The target is a metal-binding protein from Halobacteria.

Target sequence: MRKKELVHTHALLREVTHYLIENEDMPAETIATYDALGVRPSSIHKSKRNHHEAIAALGDSIEWWLERAPAANVDRPVN

Starting minibinder sequence: SIEEEKAEYERKAQGLYDAGKISEETKQVVLNIISALVDKALSKRANGDYESVREMMSIIRIIMKIIFTVPEKGLPGGNDILQVFANYAAQ

Predicted structure:
Amino acid sequence: MRKKELVHTHALLREVTHYLIENEDMPAETIATYDALGVRPSSIHKSKRNHHEAIAALGDSIEWWLERAPAANVDRPVN
Amino acid sequence: SIEEEKAEYERKAQGLYDAGKISEETKQVVLNIISALVDKALSKRANGDYESVREMMSIIRIIMKIIFTVPEKGLPGGNDILQVFANYAAQ
Repeated sequence: MRKKELVHTHALLREVTHYLIENEDMPAETIATYDALGVRPSSIHKSKRNHHEAIAALGDSIEWWLERAPAANVDRPVN
Repeated sequence: SIEEEKAEYERKAQGLYDAGKISEETKQVVLNIISALVDKALSKRANGDYESVREMMSIIRIIMKIIFTVPEKGLPGGNDILQVFANYAAQ
């Protein structure tokens, strides 16, 4: 993919992450691997590979959390 | 294949509607997102850009997992997340 496309996708996943942390109780620690890369969507001078690695790290963390997040009918308090 | 994955996403959207998890309007939004994203991957395949196909399909799988899990779990604000994806897919 072109770098502009990767930066745009990276920004999308950061927006989704923000939504999940603020509204769906995803712990901020869920994306610790991503945070450790030091690559943000605004890092436009970093390589396509850096942005691709950031996208993959966010995606893996979001998928991991979503697979384990409690459904509305599990033994946690019903919302 | 891309076509097989598209069909699987379409079946899952229909399944959520049939189960009462999403409205007909929400199902149509999801189907439009599926079509727009898959068309991007098909365009890259038509150009012989198979690396971009692999990258785009990885992104599509992430997006679709989020889109389907939010209504399955009854998470609040699901329409806000769909609008984010619809805007992305339209570009």

Every complex described here is a computed model, and every binding outcome is a prediction rather than a measurement.

## Variant 1: Ser52→Met

Ser52, in the binder's third helix, rests against the target's Met1 and hydrogen-bonds to its backbone. With methionine here, the design ranks worse, so the starting sequence remains the current lead. Met52 still touches Met1, but the hydrogen bond is gone, as is a salt bridge from binder Lys44 to target Glu5. Losing these polar links probably explains the drop.

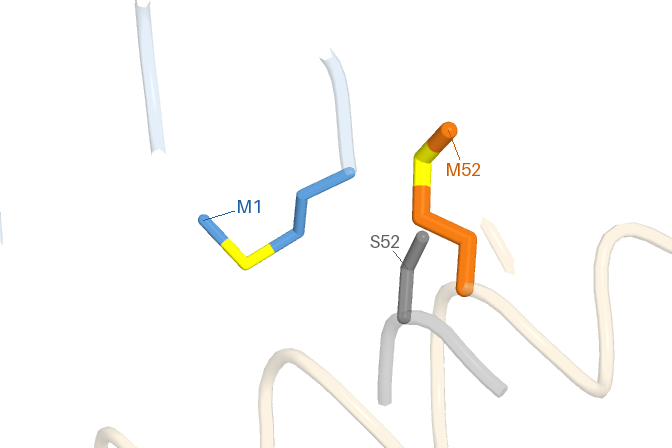
Ser52→Met beside target Met1, with the old side chain in gray, the new one in orange and the target in blue. Dashes in these pictures mark polar contacts in a single prediction; the description keeps to bonds found in a majority of the models.

## Variant 2: Pro71→Leu

The binder's Pro71 sits late in helix 3 and makes no steady contact with the target. Leucine ranks far better, and this variant becomes the current lead.

Leu71 has no steady contact either, but the interface shifts. Binder Thr69 gains a hydrogen bond to target Glu67, and binder Lys73 meets target Leu66, while binder Ile62 and Pro76 lose contacts. Proline cannot donate the backbone hydrogen bond a helix relies on, so replacing it may let this segment settle more favorably.

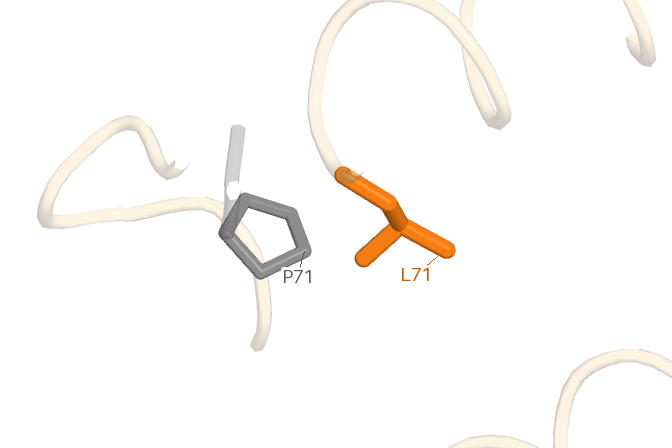
Pro71→Leu, with no target residue close enough to be drawn.

## Variant 3: Val84→Met

In binder helix 4, Val84 leans on the target's Glu15. Methionine is predicted to improve binding and joins the current lead. It keeps Glu15 and also reaches target Val16 and Tyr19, suggesting that valine is too short to cover this partly hydrophobic patch.

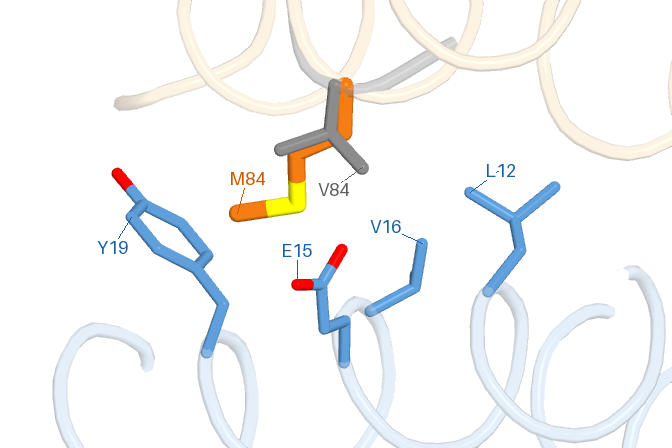
Val84→Met with target Leu12, Glu15, Val16 and Tyr19.

## Variant 4: Ile63→Leu/Thr69→Leu

Both mutations lie in binder helix 3, where Ile63 grazes target Leu12 and Thr69 contacts target Leu66 and Glu67. The pair comes out ahead in the prediction and is carried forward.

Leu63 nestles against target Leu12 and Leu13, and Leu69 adds target Glu63, although binder Lys73 leaves Leu66. Fuller nonpolar packing is a plausible cause, but neither mutation can be credited alone.

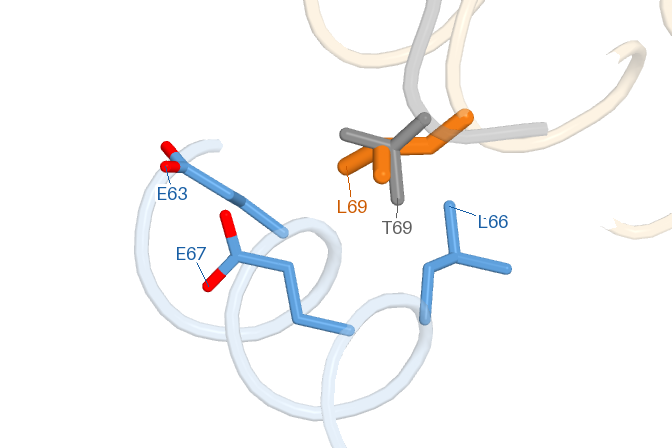
Thr69→Leu with target Glu63, Leu66 and Glu67.

## Variant 5: Phe85→Ile

Phe85, in binder helix 4, covers target Leu12 and Val16. Predicted binding is essentially unchanged with isoleucine, and the current lead stands. Ile85 retains only Leu12. New contacts elsewhere, including a salt bridge from binder Lys65 to target Glu63, may offset the lost packing.

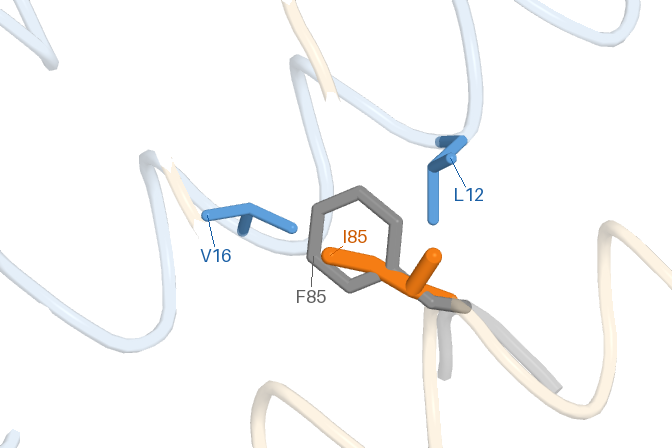
Phe85→Ile with target Leu12 and Val16.

## Variant 6: Glu55→Gln/Leu69→Met

In binder helix 3, Glu55 touches target Met1 and hydrogen-bonds to its backbone, while Leu69 lies against target Glu63, Leu66 and Glu67. The double mutation is predicted to be harmless but is not kept. Both replacements preserve these contacts, as might be expected from side chains of similar size.

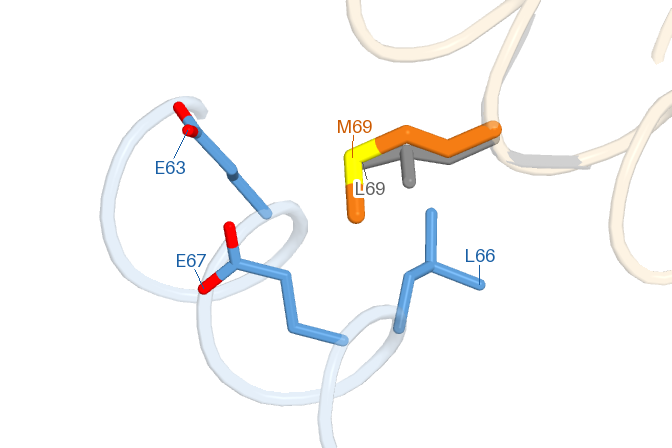
Leu69→Met with target Glu63, Leu66 and Glu67.

## Variant 7: Ile59→Phe

The binder's Ile59 contacts target Met1 and Thr9 from helix 3. Phenylalanine ranks about the same, so isoleucine stays. The ring additionally reaches target Leu6, His52 and Ile55. There seems to be room for bulk, though the contacts do not explain why filling it brings no gain.

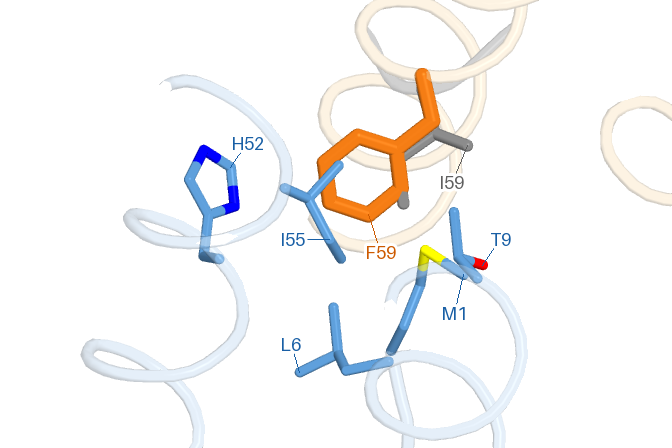
Ile59→Phe with target Met1, Leu6, Thr9, His52 and Ile55.

## Variant 8: Lys73→Gln

At the end of binder helix 3, Lys73 touches target Glu67 and hydrogen-bonds to its backbone. Glutamine comes out level in the prediction and is not adopted. It only brushes target Leu66, Glu67 and Pro70, which suggests that the lysine's hydrogen bond contributes little.

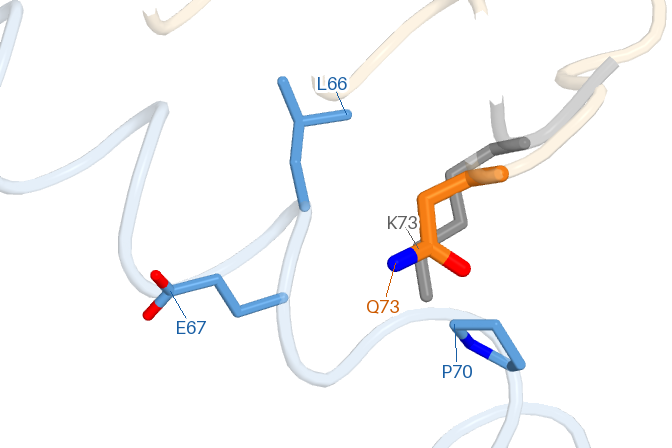
Lys73→Gln with target Leu66, Glu67 and Pro70.

## Variant 9: Met84→Phe

Binder Met84 spans target Glu15, Val16 and Tyr19. Swapping in phenylalanine leaves predicted binding about where it was, and methionine remains. The ring covers the same three residues, so hydrophobic reach probably matters more here than exact shape.

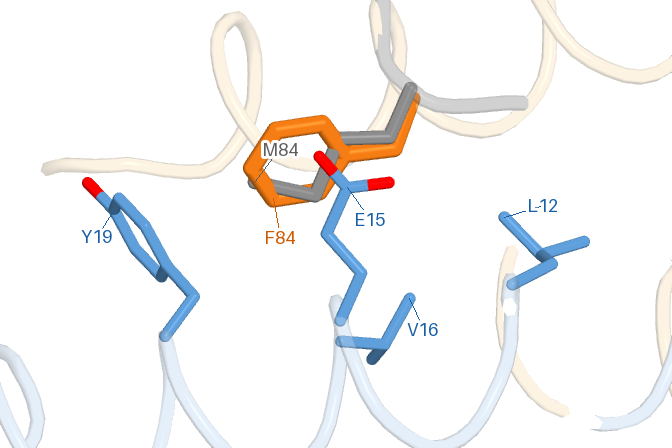
Met84→Phe with target Leu12, Glu15, Val16 and Tyr19.

## Variant 10: Tyr88→Ser

Tyr88, in binder helix 4, lies across target His8, Thr9 and Leu12 and hydrogen-bonds to Thr9. Serine ranks alongside the current lead, which is retained. Ser88 still touches Leu12 and forms hydrogen bonds with His8, while binder Leu63 trades Leu12 for Thr9. This rearrangement may compensate for the missing ring.

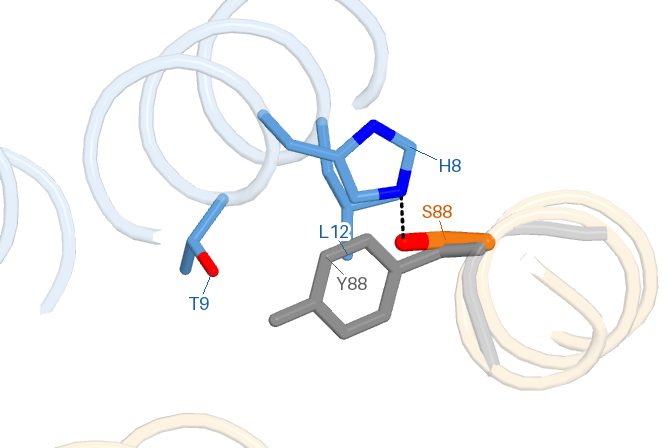
Tyr88→Ser with target His8, Thr9 and Leu12.

## Variant 11: Asp80→Asn

The binder's Asp80 sits against target Tyr19 from helix 4. Asparagine is predicted to make no real difference and is left out. It adds a hydrogen bond to Tyr19, and binder Ile81 picks up target Leu20. The new bond may merely replace one with water.

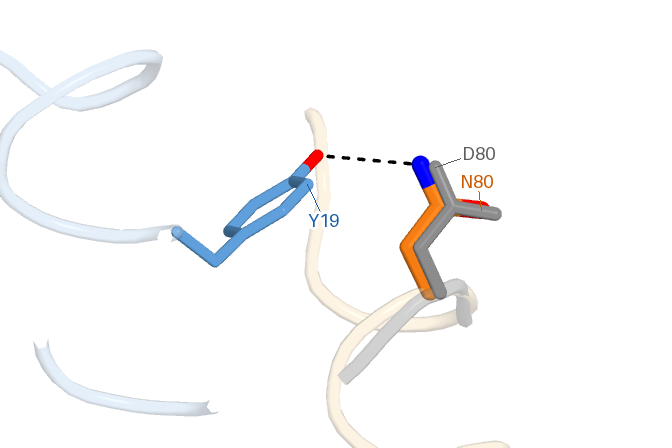
Asp80→Asn with target Tyr19.

## Variant 12: Met56→Phe

Met56, in binder helix 3, touches the target's Met1. Predicted binding holds steady with phenylalanine, and the current lead stays. Met1 is still the only partner, so the ring appears to find nothing more to cover.

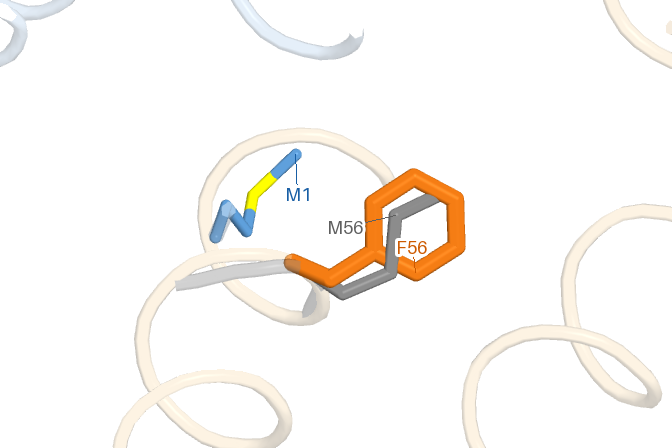
Met56→Phe with target Met1.

## Variant 13: Leu69→Phe/Phe85→Leu

Binder Leu69 contacts target Glu63, Leu66 and Glu67, and binder Phe85 covers target Leu12 and Val16. Exchanging the two residue types is predicted to impair binding severely, and the variant is dropped.

Phe69 sits on target Trp65 and Leu66, away from both glutamates, while Leu85 only skims Leu12 and Val16. Binder Lys73 also loses Glu67, and binder Leu63 loses target Leu13. Disturbing two patches at once may be the cause, though the mutations' separate effects are unknown.

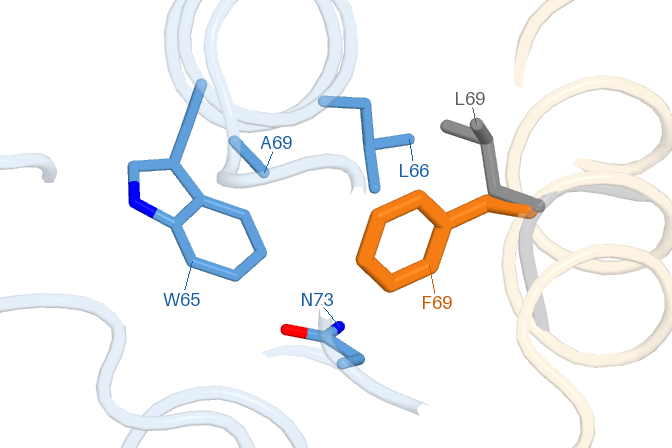
Leu69→Phe, with the old binder laid onto the new pose, near target Trp65, Leu66, Ala69 and Asn73.

## Variant 14: Lys73→Val

This mutation puts a short, nonpolar side chain in place of binder Lys73, which bonds to the backbone of target Glu67. It ranks about the same and is not kept. Val73 makes only glancing contact with target Leu66, which binder Leu75 now meets. As with glutamine, the lysine's bond looks dispensable.

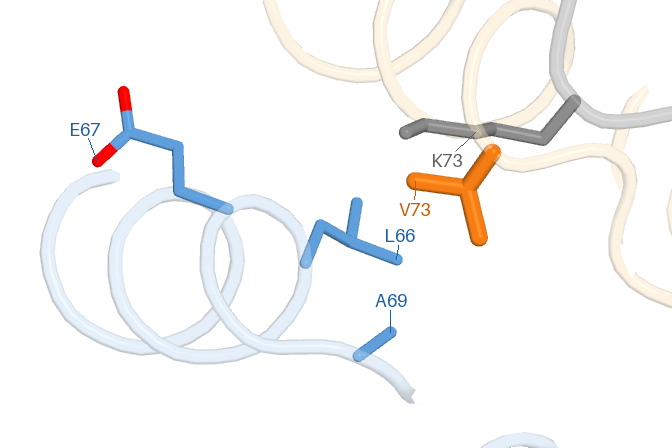
Lys73→Val with target Leu66, Glu67 and Ala69.

## Variant 15: Ile59→Leu/Tyr88→Ser

Binder Ile59 touches target Met1 and Thr9, and binder Tyr88 engages target His8, Thr9 and Leu12. Together the mutations are predicted to be neutral, leaving the current lead in place. Leu59 extends to target Leu6, His52 and Ile55, and Ser88 again bonds to His8. Both sites seem to accept more than one packing arrangement.

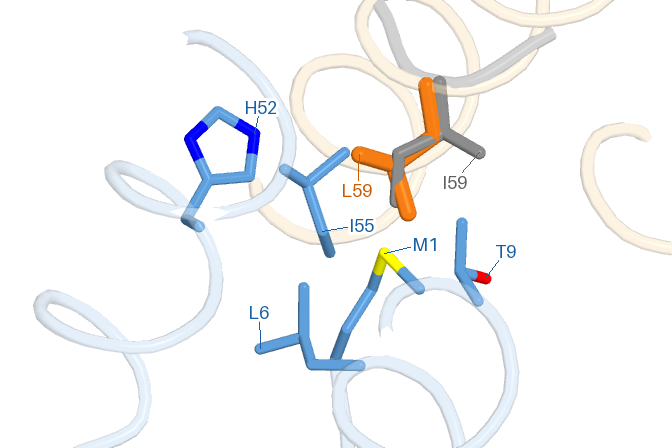
Ile59→Leu with target Met1, Leu6, Thr9, His52 and Ile55.

## Variant 16: Ala7→Glu/Lys44→Phe

Ala7, in binder helix 1, has no lasting target contact, whereas Lys44, in helix 2, forms a salt bridge with target Glu5. The pair comes out even in the prediction and is set aside. Glu7 stays off the interface, and Phe44 gives up the bridge to rest on target Met1. That packing, or a new salt bridge from binder Glu55 to target Lys48, may balance the loss.

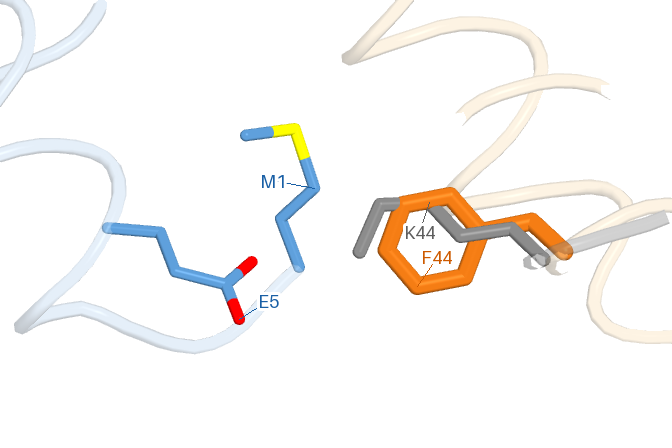
Lys44→Phe with target Met1 and Glu5.

## Variant 17: Lys44→Tyr

Here binder Lys44, the salt-bridge partner of target Glu5, changes alone. Predicted binding is effectively unchanged, so lysine stays. Tyr44 hydrogen-bonds to Glu5 and lies against target Met1, suggesting that a positive charge is optional here.

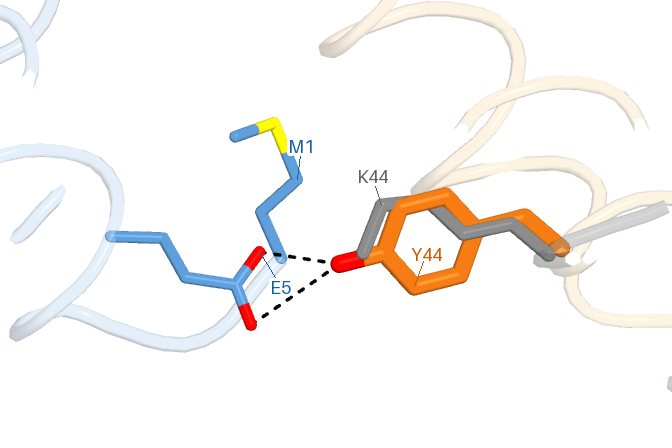
Lys44→Tyr with target Met1 and Glu5.

## The best design

Variant 4 is the overall best. It carries Ile63→Leu/Thr69→Leu/Pro71→Leu/Val84→Met and ranks far better than the start in predicted binding.

Final sequence: SIEEEKAEYERKAQGLYDAGKISEETKQVVLNIISALVDKALSKRANGDYESVREMMSIIRILMKIIFLVLEKGLPGGNDILQMFANYAAQ

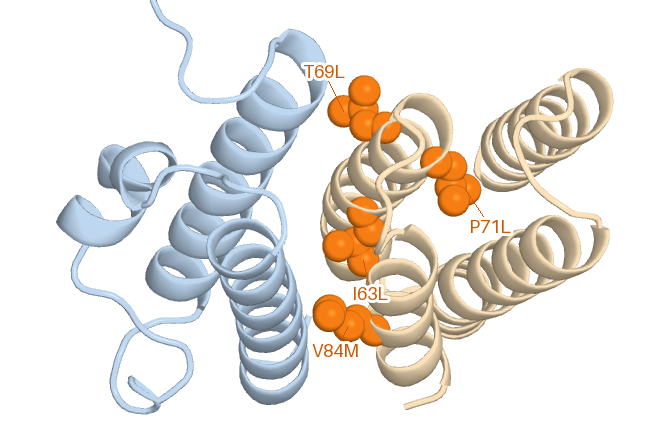
The final complex, with the target in pale blue, the binder in pale orange and the side chains that differ from the start as orange spheres.

## What this target wants from a binder

The predictions favor a largely hydrophobic face built from binder helices 3 and 4. Position 84 does best with a large nonpolar side chain, methionine or phenylalanine, that reaches target Val16 and Tyr19. Leucines at binder positions 63 and 69 are favored as a pair, covering target Leu12 and Leu13 and the area around Leu66, while binder Phe85 adds packing on target Leu12 and Val16. Leucine in place of proline at binder position 71 gives the largest predicted gain, probably through the shape of the helix.

Around that face, the models favor serine over methionine at binder position 52, where it can hydrogen-bond to the backbone of target Met1. Binder positions 56 and 59 accept the other hydrophobic residues tried, and 44, 73, 80 and 88 tolerate changes in chemistry. The choices to avoid are proline at 71, methionine at 52, and phenylalanine at 69 combined with leucine at 85.